Client: The target is a core-binding (CB) domain-containing protein from Xenorhabdus cabanillasii: MRAAELERNGVSTQNDTEDLTVGDLLHKYLNDPDLGGKAGKTKKYVLNMLLDSDLSKLTLSELSVSHIIEYCKQRRSTGITPSTINHDVSYLTSVLKSAKPIYNIDYVSNPAYEARPLLIQMG

The starting binder is a nanobody: QVQLVESGGGLVQAGGSLRLACIASGRTSSIEAMAWFRQAPGKEREFVAAIYDGSRLNYYGESVKGRFTISRDNAKNTVYLQMNRLKPEDTAVYFCAASPSRRSTEQLGESADFWGQGTQVTVSS

Predicted starting complex, target first:
């Protein structure tokens, strides 16, 4: 049985007892030839920017709606439009959705998705 | 400024093992990613393995998965590449790279900030 198949099926010698980081999931996604590897230029740019952010060092269990809101506030303070920030958050939403069904990571929360109503309300 | 010095290369028979080391010095607290790349004569530089500060996983090129292991010292100034079940195709100059940015493995090879001079690994058949 190949190591990649074991990880996709939830059998992993490295990951059974540890909470993966947002960065780990982003790297898995970007290295996947069927998902992140096929992503367009804009999506890849955004996901690499997220890798370079403080969000990437959080574990998946630590990641919260408030972390997403704080990231968005920081981005907005640099002059980025709310529309652009919404698109960035939607790319993260799609990556978080892939955790369980694609990579068999025991994670079903989606703080990026949950943050969207609040981001719209804030402007 | 960061300086990287590789060591541990040499000649080994197919099926054998080698352990490479990359010692970082200078402003090492800024390093977020360290990686190994390799280049055989007449070929493009190839990603081998990467380790990111704070990550729970390490990352490997397809041709070395299951045979090579990247690791680091607790002090985070030295990164190792354990190479097992070596093949003649693994013959190359191995380069250590470092970056203050967390980047995908693809981008790390394109724009890493600091590079060592390389160490030769030769695998005889």
């Amino acid at each position: 049985m190949r190591a990649a198949e074991l990880e996709r099926n939830g059998v992993s010698t490295q990951n059974d007892t540890e909470d993966l980081t947002v960065g780990d999931l982003l790297h898995k996604y970007l290295n996947d030839p069927d998902l992140g590897g096929k992503a367009g230029k804009t999506k890849k740019y955004v996901l690499n920017m997220l890798l370079d952010s403080d969000l990437s060092k959080l574990t998946l269990s630590e990641l919260s709606v408030s972390h997403i809101i704080e990231y968005c506030k920081q981005r907005r303070s640099t002059g980025i439009t709310p529309s652009t920030i919404n698109h960035d958050v939607s790319y993260l939403t799609s990556v978080l959705k892939s955790a369980k069904p694609i990579y068999n990571i025991d994670y079903v929360s989606n703080p990026a998705y949950e943050a969207r109503p609040l981001l719209i309300q804030m402007g | 400024q960061v300086q990287l010095v590789e060591s541990g290369g040499g000649l080994v028979q197919a099926g054998g093992s080698l352990r490479l080391a990359c010692i970082a010095s200078g402003r090492t607290s800024s390093i977020e990613a360290m990686a190994w790349f390799r280049q055989a004569p007449g070929k493009e530089r190839e990603f081998v393995a990467a380790i990111y500060d704070g990550s729970r996983l390490n990352y490997y090129g397809e041709s070395v998965k299951g045979r090579f292991t990247i690791s680091r010292d607790n002090a985070k100034n030295t990164v190792y590449l354990q190479m097992n079940r070596l093949k003649p195709e693994d013959t190359a100059v191995y380069f250590c790279a470092a970056s203050p940015s967390r980047r995908s493995t693809e981008q790390l090879g394109e724009s890493a900030d600091f590079w060592g001079q390389g160490t030769q690994v030769t695998v005889s058949s």

How does it sit, numbering each chain sequentially?

Consultant: All structures and binding outcomes here are computed, not measured. The binder's CDR2 lies against the target around Leu20, Asp24, His27 and Lys28. CDR3 hydrogen-bonds to target helix residues Asn31, Asn48, Asp52 and Ser56, while Glu32 in CDR1 forms a salt bridge with target Lys57.

Client: In CDR3, Arg102 hydrogen-bonds to target Ser56 and, through its backbone, Asp52. It also rests against target Lys57 despite their like charges. Is binding better after R102K, or not?

Consultant: It's predicted to be worse, so the starting design remains the parent, meaning the best so far. No reliable pose emerges. Lysine keeps the charge, which suggests that arginine's shape or hydrogen bonding matters.

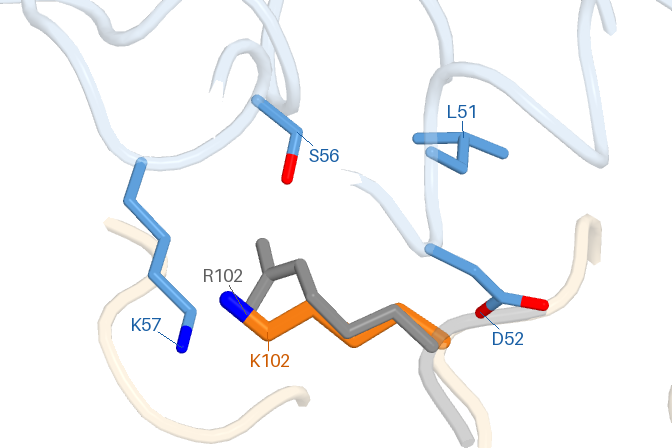
R102K beside target Asp52, Ser56 and Lys57, with the old side chain gray, the new one orange and target residues blue. Each close-up shows one of several predicted models, with close polar atoms joined by dashes; the text counts only contacts that most of the models share.

Client: Leu57 in CDR2 packs against target Leu20, Asp24 and Lys28, and its backbone bonds to Asp24. How does L57T affect affinity?

Consultant: Predicted affinity decreases. The variant's placement is uncertain, but shorter, more polar threonine probably covers that patch less well.

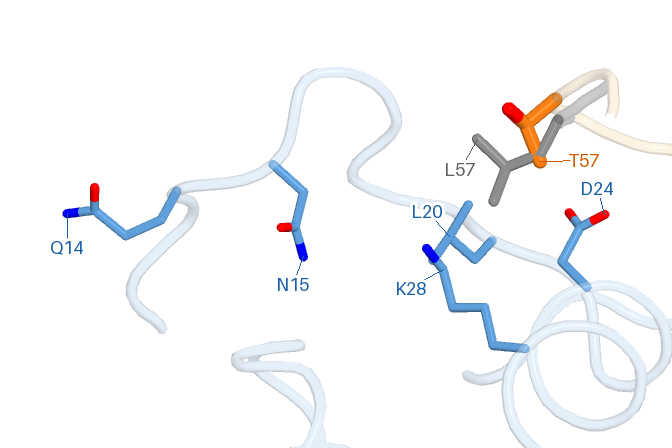
L57T with target Leu20, Asp24 and Lys28.

Client: Back at binder Arg102, beside target Asp52, Ser56 and Lys57, is R102W likely to be harmful?

Consultant: Yes, it's predicted to be very harmful. There is no dependable pose to inspect, though a rigid indole may be unable to copy arginine's flexible, polar reach.

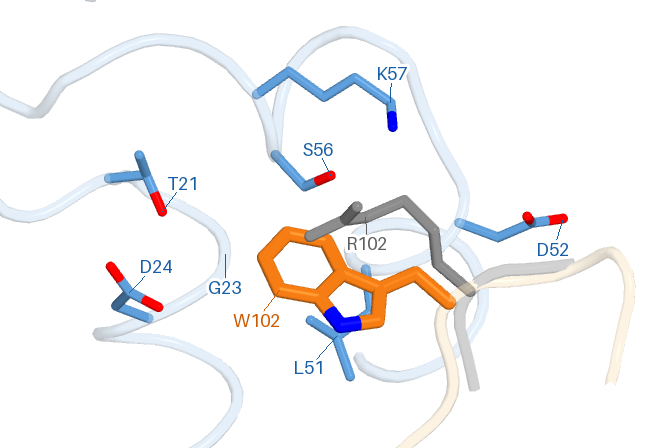
R102W with target residues including Asp52, Ser56 and Lys57.

Client: In CDR3, Glu106 grazes target Lys44, and Gln107 lies against target Asn48. Does binding rise after E106Q+Q107L?

Consultant: Yes, predicted binding rises, and this becomes the parent. The binder shifts, with Gln106 just brushing target Leu30 and Asn31, and Leu107 resting on Asn48. Leucine may be easier to bury than glutamine, but this trial alone cannot separate the substitutions.

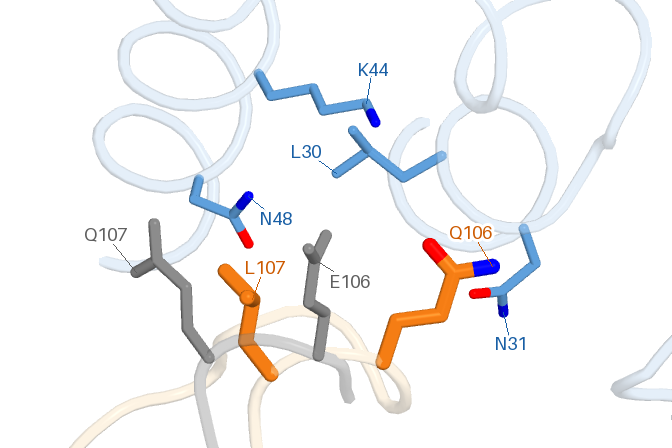
E106Q+Q107L with target Leu30, Asn31, Lys44 and Asn48.

Client: Arg56 in CDR2 lies along target loop residues Asp19 and Leu20, bonding to the Asp19 backbone and, through its own backbone, to Asp24. Is binding better after R56N?

Consultant: No, it's computed to be worse. Asn56 keeps those hydrogen bonds but loses contact with target Leu20, so arginine's long hydrocarbon stem probably supplies useful packing.

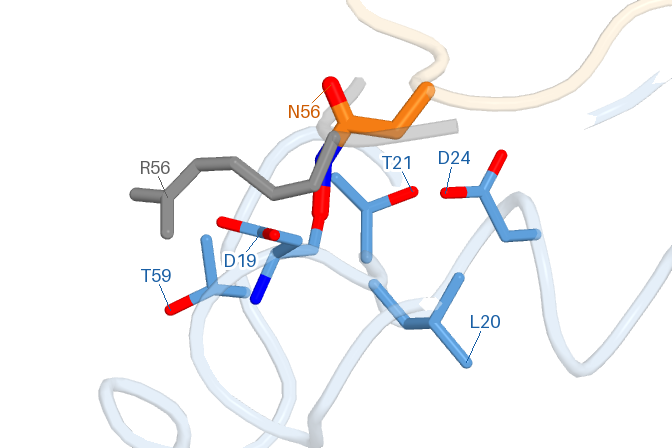
R56N with target Asp19, Leu20 and Asp24.

Client: Tyr59 in CDR2 touches target Val11 and His27 and hydrogen-bonds to Asp24. What does Y59I do to affinity?

Consultant: No discernible effect is predicted, and the parent stays. In a shifted pose, Ile59 retains only the His27 contact. Binder Ser104 gains a bond to target Asn48 while leaving Leu30, so gains and losses may cancel.

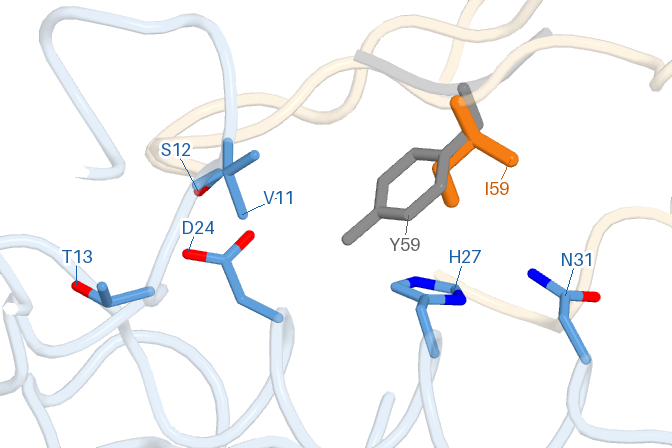
Y59I with target Val11, Asp24 and His27.

Client: Binder Glu32 pairs with target Lys57, and binder Leu57 sits on target Leu20 and Asp24. Is E32Y+L57F likely to hurt?

Consultant: Yes, a large loss is predicted, with no trustworthy pose. Tyrosine cannot form the salt bridge, and phenylalanine may fit the leucine site poorly. Either or both could be responsible.

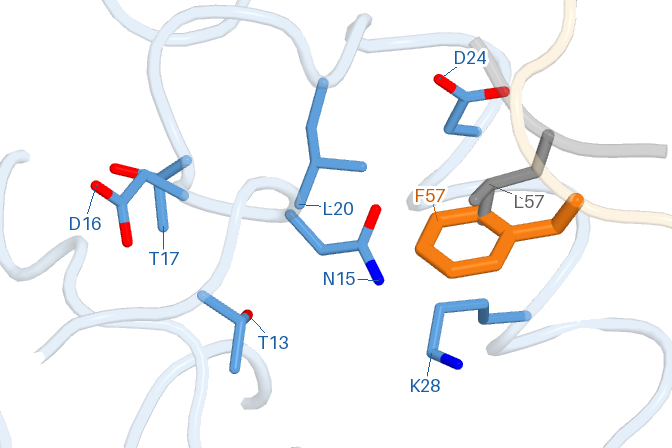
The L57F substitution with target Leu20, Asp24 and Lys28.

Client: Binder Gln106 only skims target Leu30 and Asn31. Determine whether binding rises after the reversion Q106E.

Consultant: Yes, it rises in the prediction, giving a new parent. The pose adjusts, Glu106 forms a salt bridge with target Lys44, and binder Ser104 gains a bond to target Asn48. The charge pairing plausibly helps. Only Q107L now differs from the start, so leucine earns its own credit.

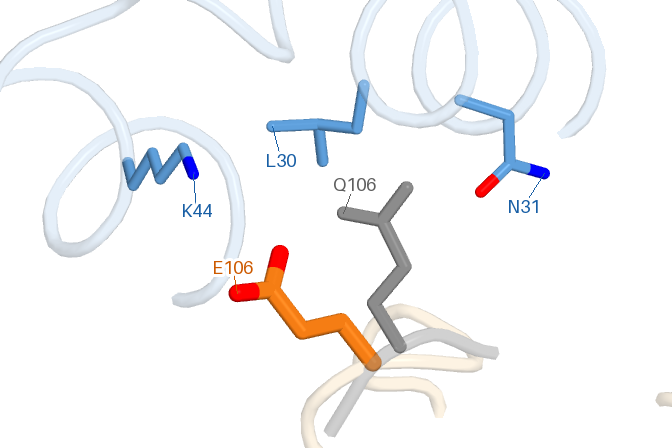
Q106E with target Leu30, Asn31 and Lys44.

Client: In CDR2, Tyr52 leans on target His27, while Leu57 covers target Leu20, Asp24 and Lys28. Is binding better after Y52N+L57N, or not?

Consultant: It's predicted to be far worse. The variant cannot be placed with confidence. Small polar amides probably sacrifice packing, though each substitution's share is unknown.

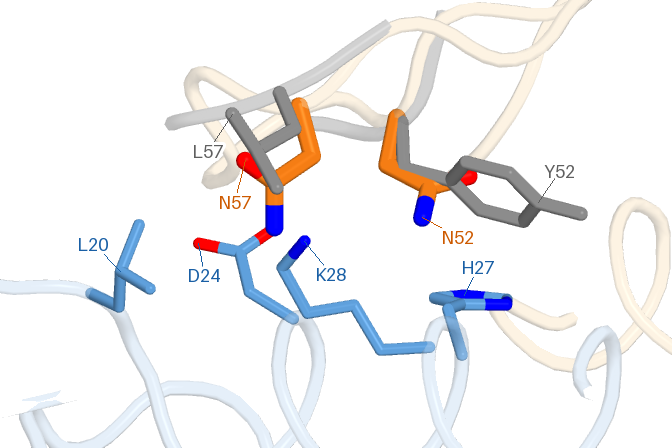
Y52N+L57N laid onto the parent's pose, with target Leu20, Asp24, His27 and Lys28.

Client: Ser104 in CDR3 touches target Leu30 and bonds to Asn48 through both backbone and side chain. Evaluate the effect of S104H.

Consultant: Modelled affinity decreases. His104 keeps the Leu30 contact and backbone bond, and it packs against and bonds to target Asn31. That apparently fails to repay the added bulk or the lost side-chain bond to Asn48.

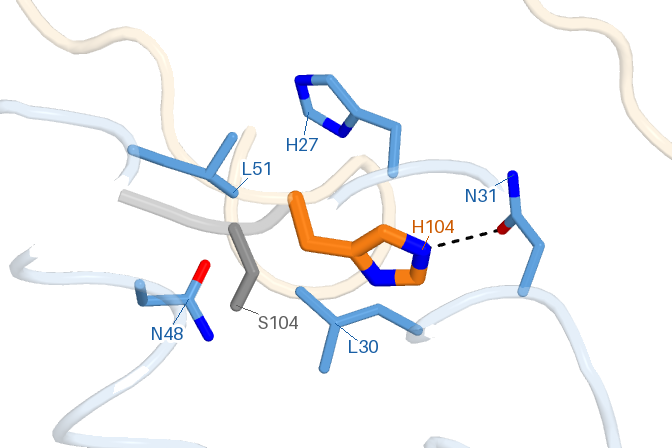
S104H with target Leu30, Asn31 and Asn48.

Client: Ser55 in CDR2 hydrogen-bonds to target Asp24. Binder Arg102 now bonds to target His27, Leu51, Asp52 and Ser56, still alongside Lys57. Is S55T+R102Y likely to be harmful?

Consultant: Yes, binding is expected to suffer greatly, and no convincing pose is found. Losing arginine would fit the earlier results at that position, but threonine's extra methyl could contribute too.

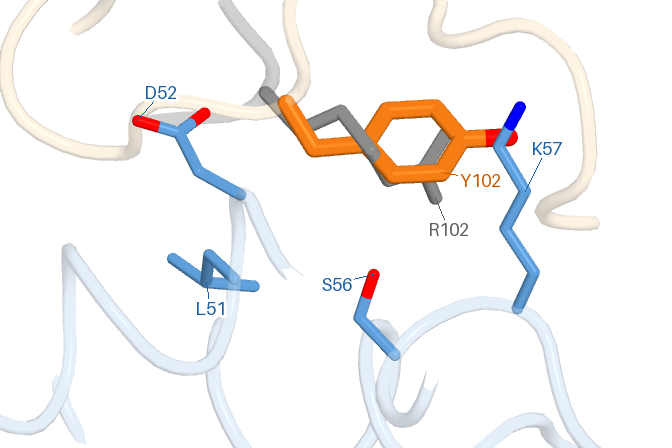
The R102Y substitution laid onto the parent's pose, with target Leu51, Asp52, Ser56 and Lys57.

Client: With binder Ser104 still against target Leu30 and bonded to Asn48, does binding rise after S104D?

Consultant: No, predicted binding falls. Asp104 keeps the packing and backbone bond, but its side chain bonds to target His27 instead of Asn48. Placing a charge beside nonpolar Leu30 may cost more than that exchange returns.

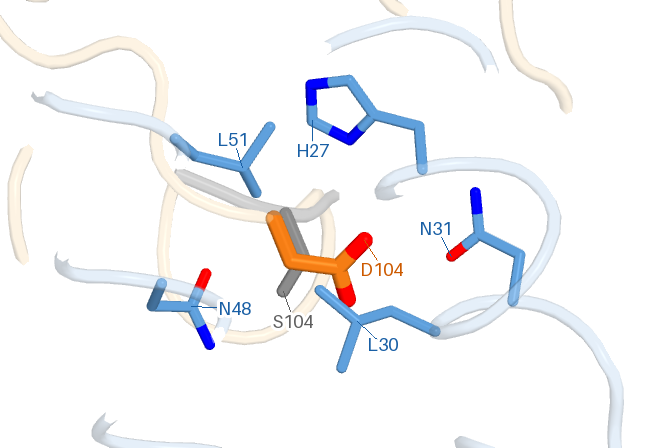
S104D with target His27, Leu30 and Asn48.

Client: Take that same serine, with its contacts to target Leu30 and Asn48. Is binding better after S104N?

Consultant: Better, yes, by prediction, and this becomes the parent. Asn104 hydrogen-bonds to target His27 and Asn31 while keeping the Leu30 packing and backbone bond to Asn48. Binder Leu57 also regains its backbone bond to target Asp24. A neutral amide can both donate and accept hydrogen bonds, which may let it bridge partners that histidine and aspartate reach only singly.

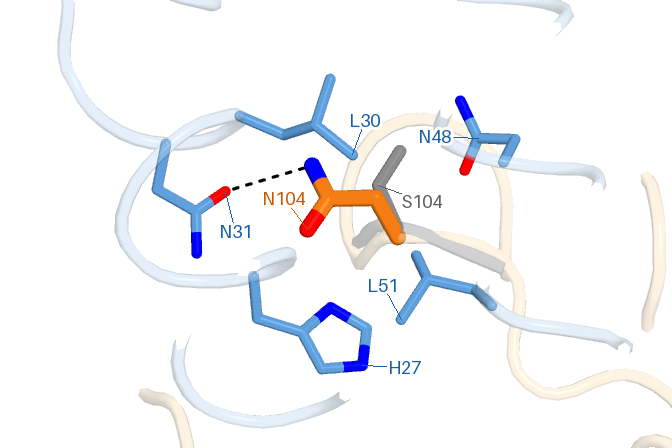
S104N with target His27, Leu30, Asn31 and Asn48.

Client: Binder Glu32 has its salt bridge to target Lys57, while Pro100 in CDR3 makes no lasting target contact. How does E32Q+P100R affect affinity?

Consultant: Computed affinity drops sharply. Gln32 hardly reaches Lys57, and Arg100 finds no stable partner. Binder Asn104 gains packing against target His27, but binder Tyr59 and Thr105 lose their bonds to target Asp24 and Asn31, respectively. The missing salt bridge, a loop loosened without proline, or both could explain it.

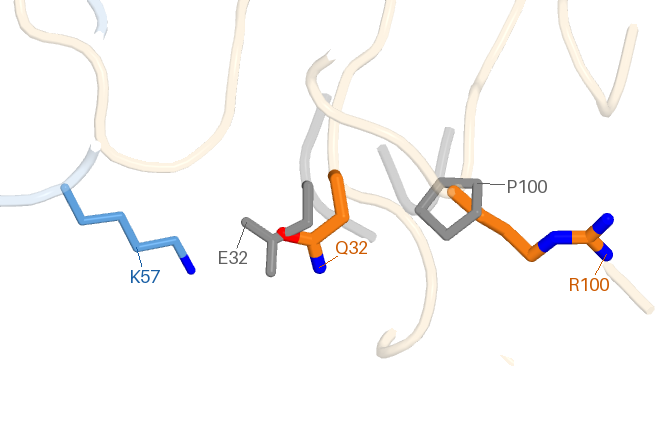
E32Q+P100R with target Lys57.

Client: Neither Ser111 nor Ala112 in CDR3 consistently touches the target. Is S111A+A112I likely to be harmful?

Consultant: Yes, it's predicted to be. The new residues also lack steady contacts, yet binder Thr105 loses its bond to target Asn31. Direct contacts don't explain this, though the loop's shape may change.

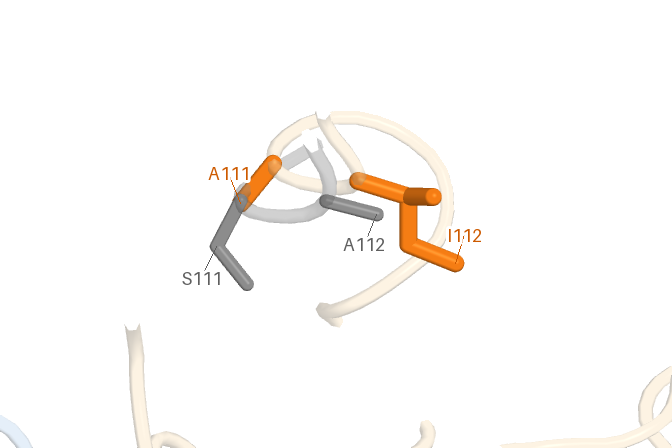
S111A+A112I, with no target residue near enough to draw.

Client: Binder Tyr52 meets target His27, and binder Leu57 covers target Leu20, Asp24 and Lys28, with a backbone bond to Asp24. Does binding rise after Y52F+L57K?

Consultant: No, predicted binding falls steeply. Phe52 still meets His27, and the new lysine forms a salt bridge with target Asp16 but loses the Lys28 contact and backbone bond. The pose moves, binder Arg56 leaves target Leu20, and binder Thr105 loses its bond to target Asn31. Those losses seem to outweigh the salt bridge, although neither substitution is isolated.

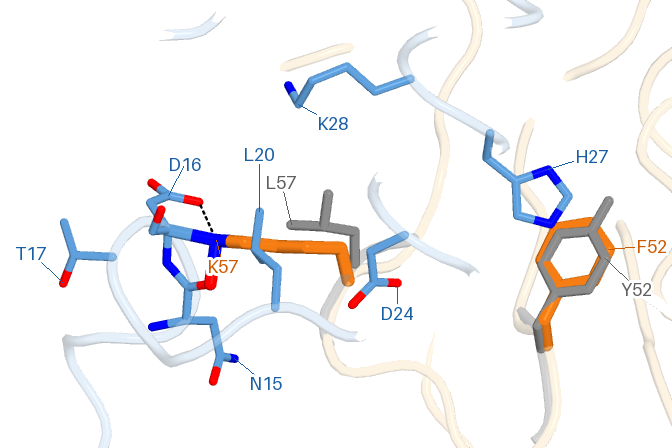
Y52F+L57K with target Asp16, Leu20, Asp24, His27 and Lys28.

Client: Which design is best overall?

Consultant: The one carrying S104N+Q107L, which has a confidently modelled interface and is predicted to bind far better than the start: QVQLVESGGGLVQAGGSLRLACIASGRTSSIEAMAWFRQAPGKEREFVAAIYDGSRLNYYGESVKGRFTISRDNAKNTVYLQMNRLKPEDTAVYFCAASPSRRNTELLGESADFWGQGTQVTVSS

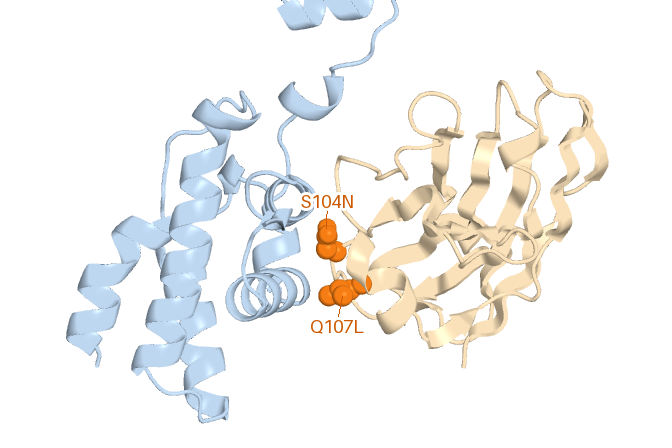
The final complex, with the target pale blue, the binder pale orange and the S104N+Q107L side chains as orange spheres.

Client: What does this target want from a binder?

Consultant: In CDR3, the predictions favor a neutral amide at 104 bridging target His27 and Asn31, leucine at 107 against target Asn48, and glutamate over glutamine at 106. They favor arginine at 102 beside target Ser56, with binder Ser101 and Arg103 engaging target Asp52.

In CDR2, they favor leucine at 57 and long-chained Arg56 over target Leu20 and Asp24. Binder Tyr52 and Tyr59 rest on target His27, and position 59 tolerates isoleucine. Keeping binder Tyr52, the Glu32 salt bridge, Pro100, Ser111 and Ala112 looks prudent, though that evidence comes only from paired substitutions.

The predictions disfavor replacing binder Arg102 or Leu57, shortening Arg56 to asparagine, and putting histidine or aspartate at 104. They also caution against gaining a new contact at the expense of existing ones, such as the bond from binder Thr105 to target Asn31.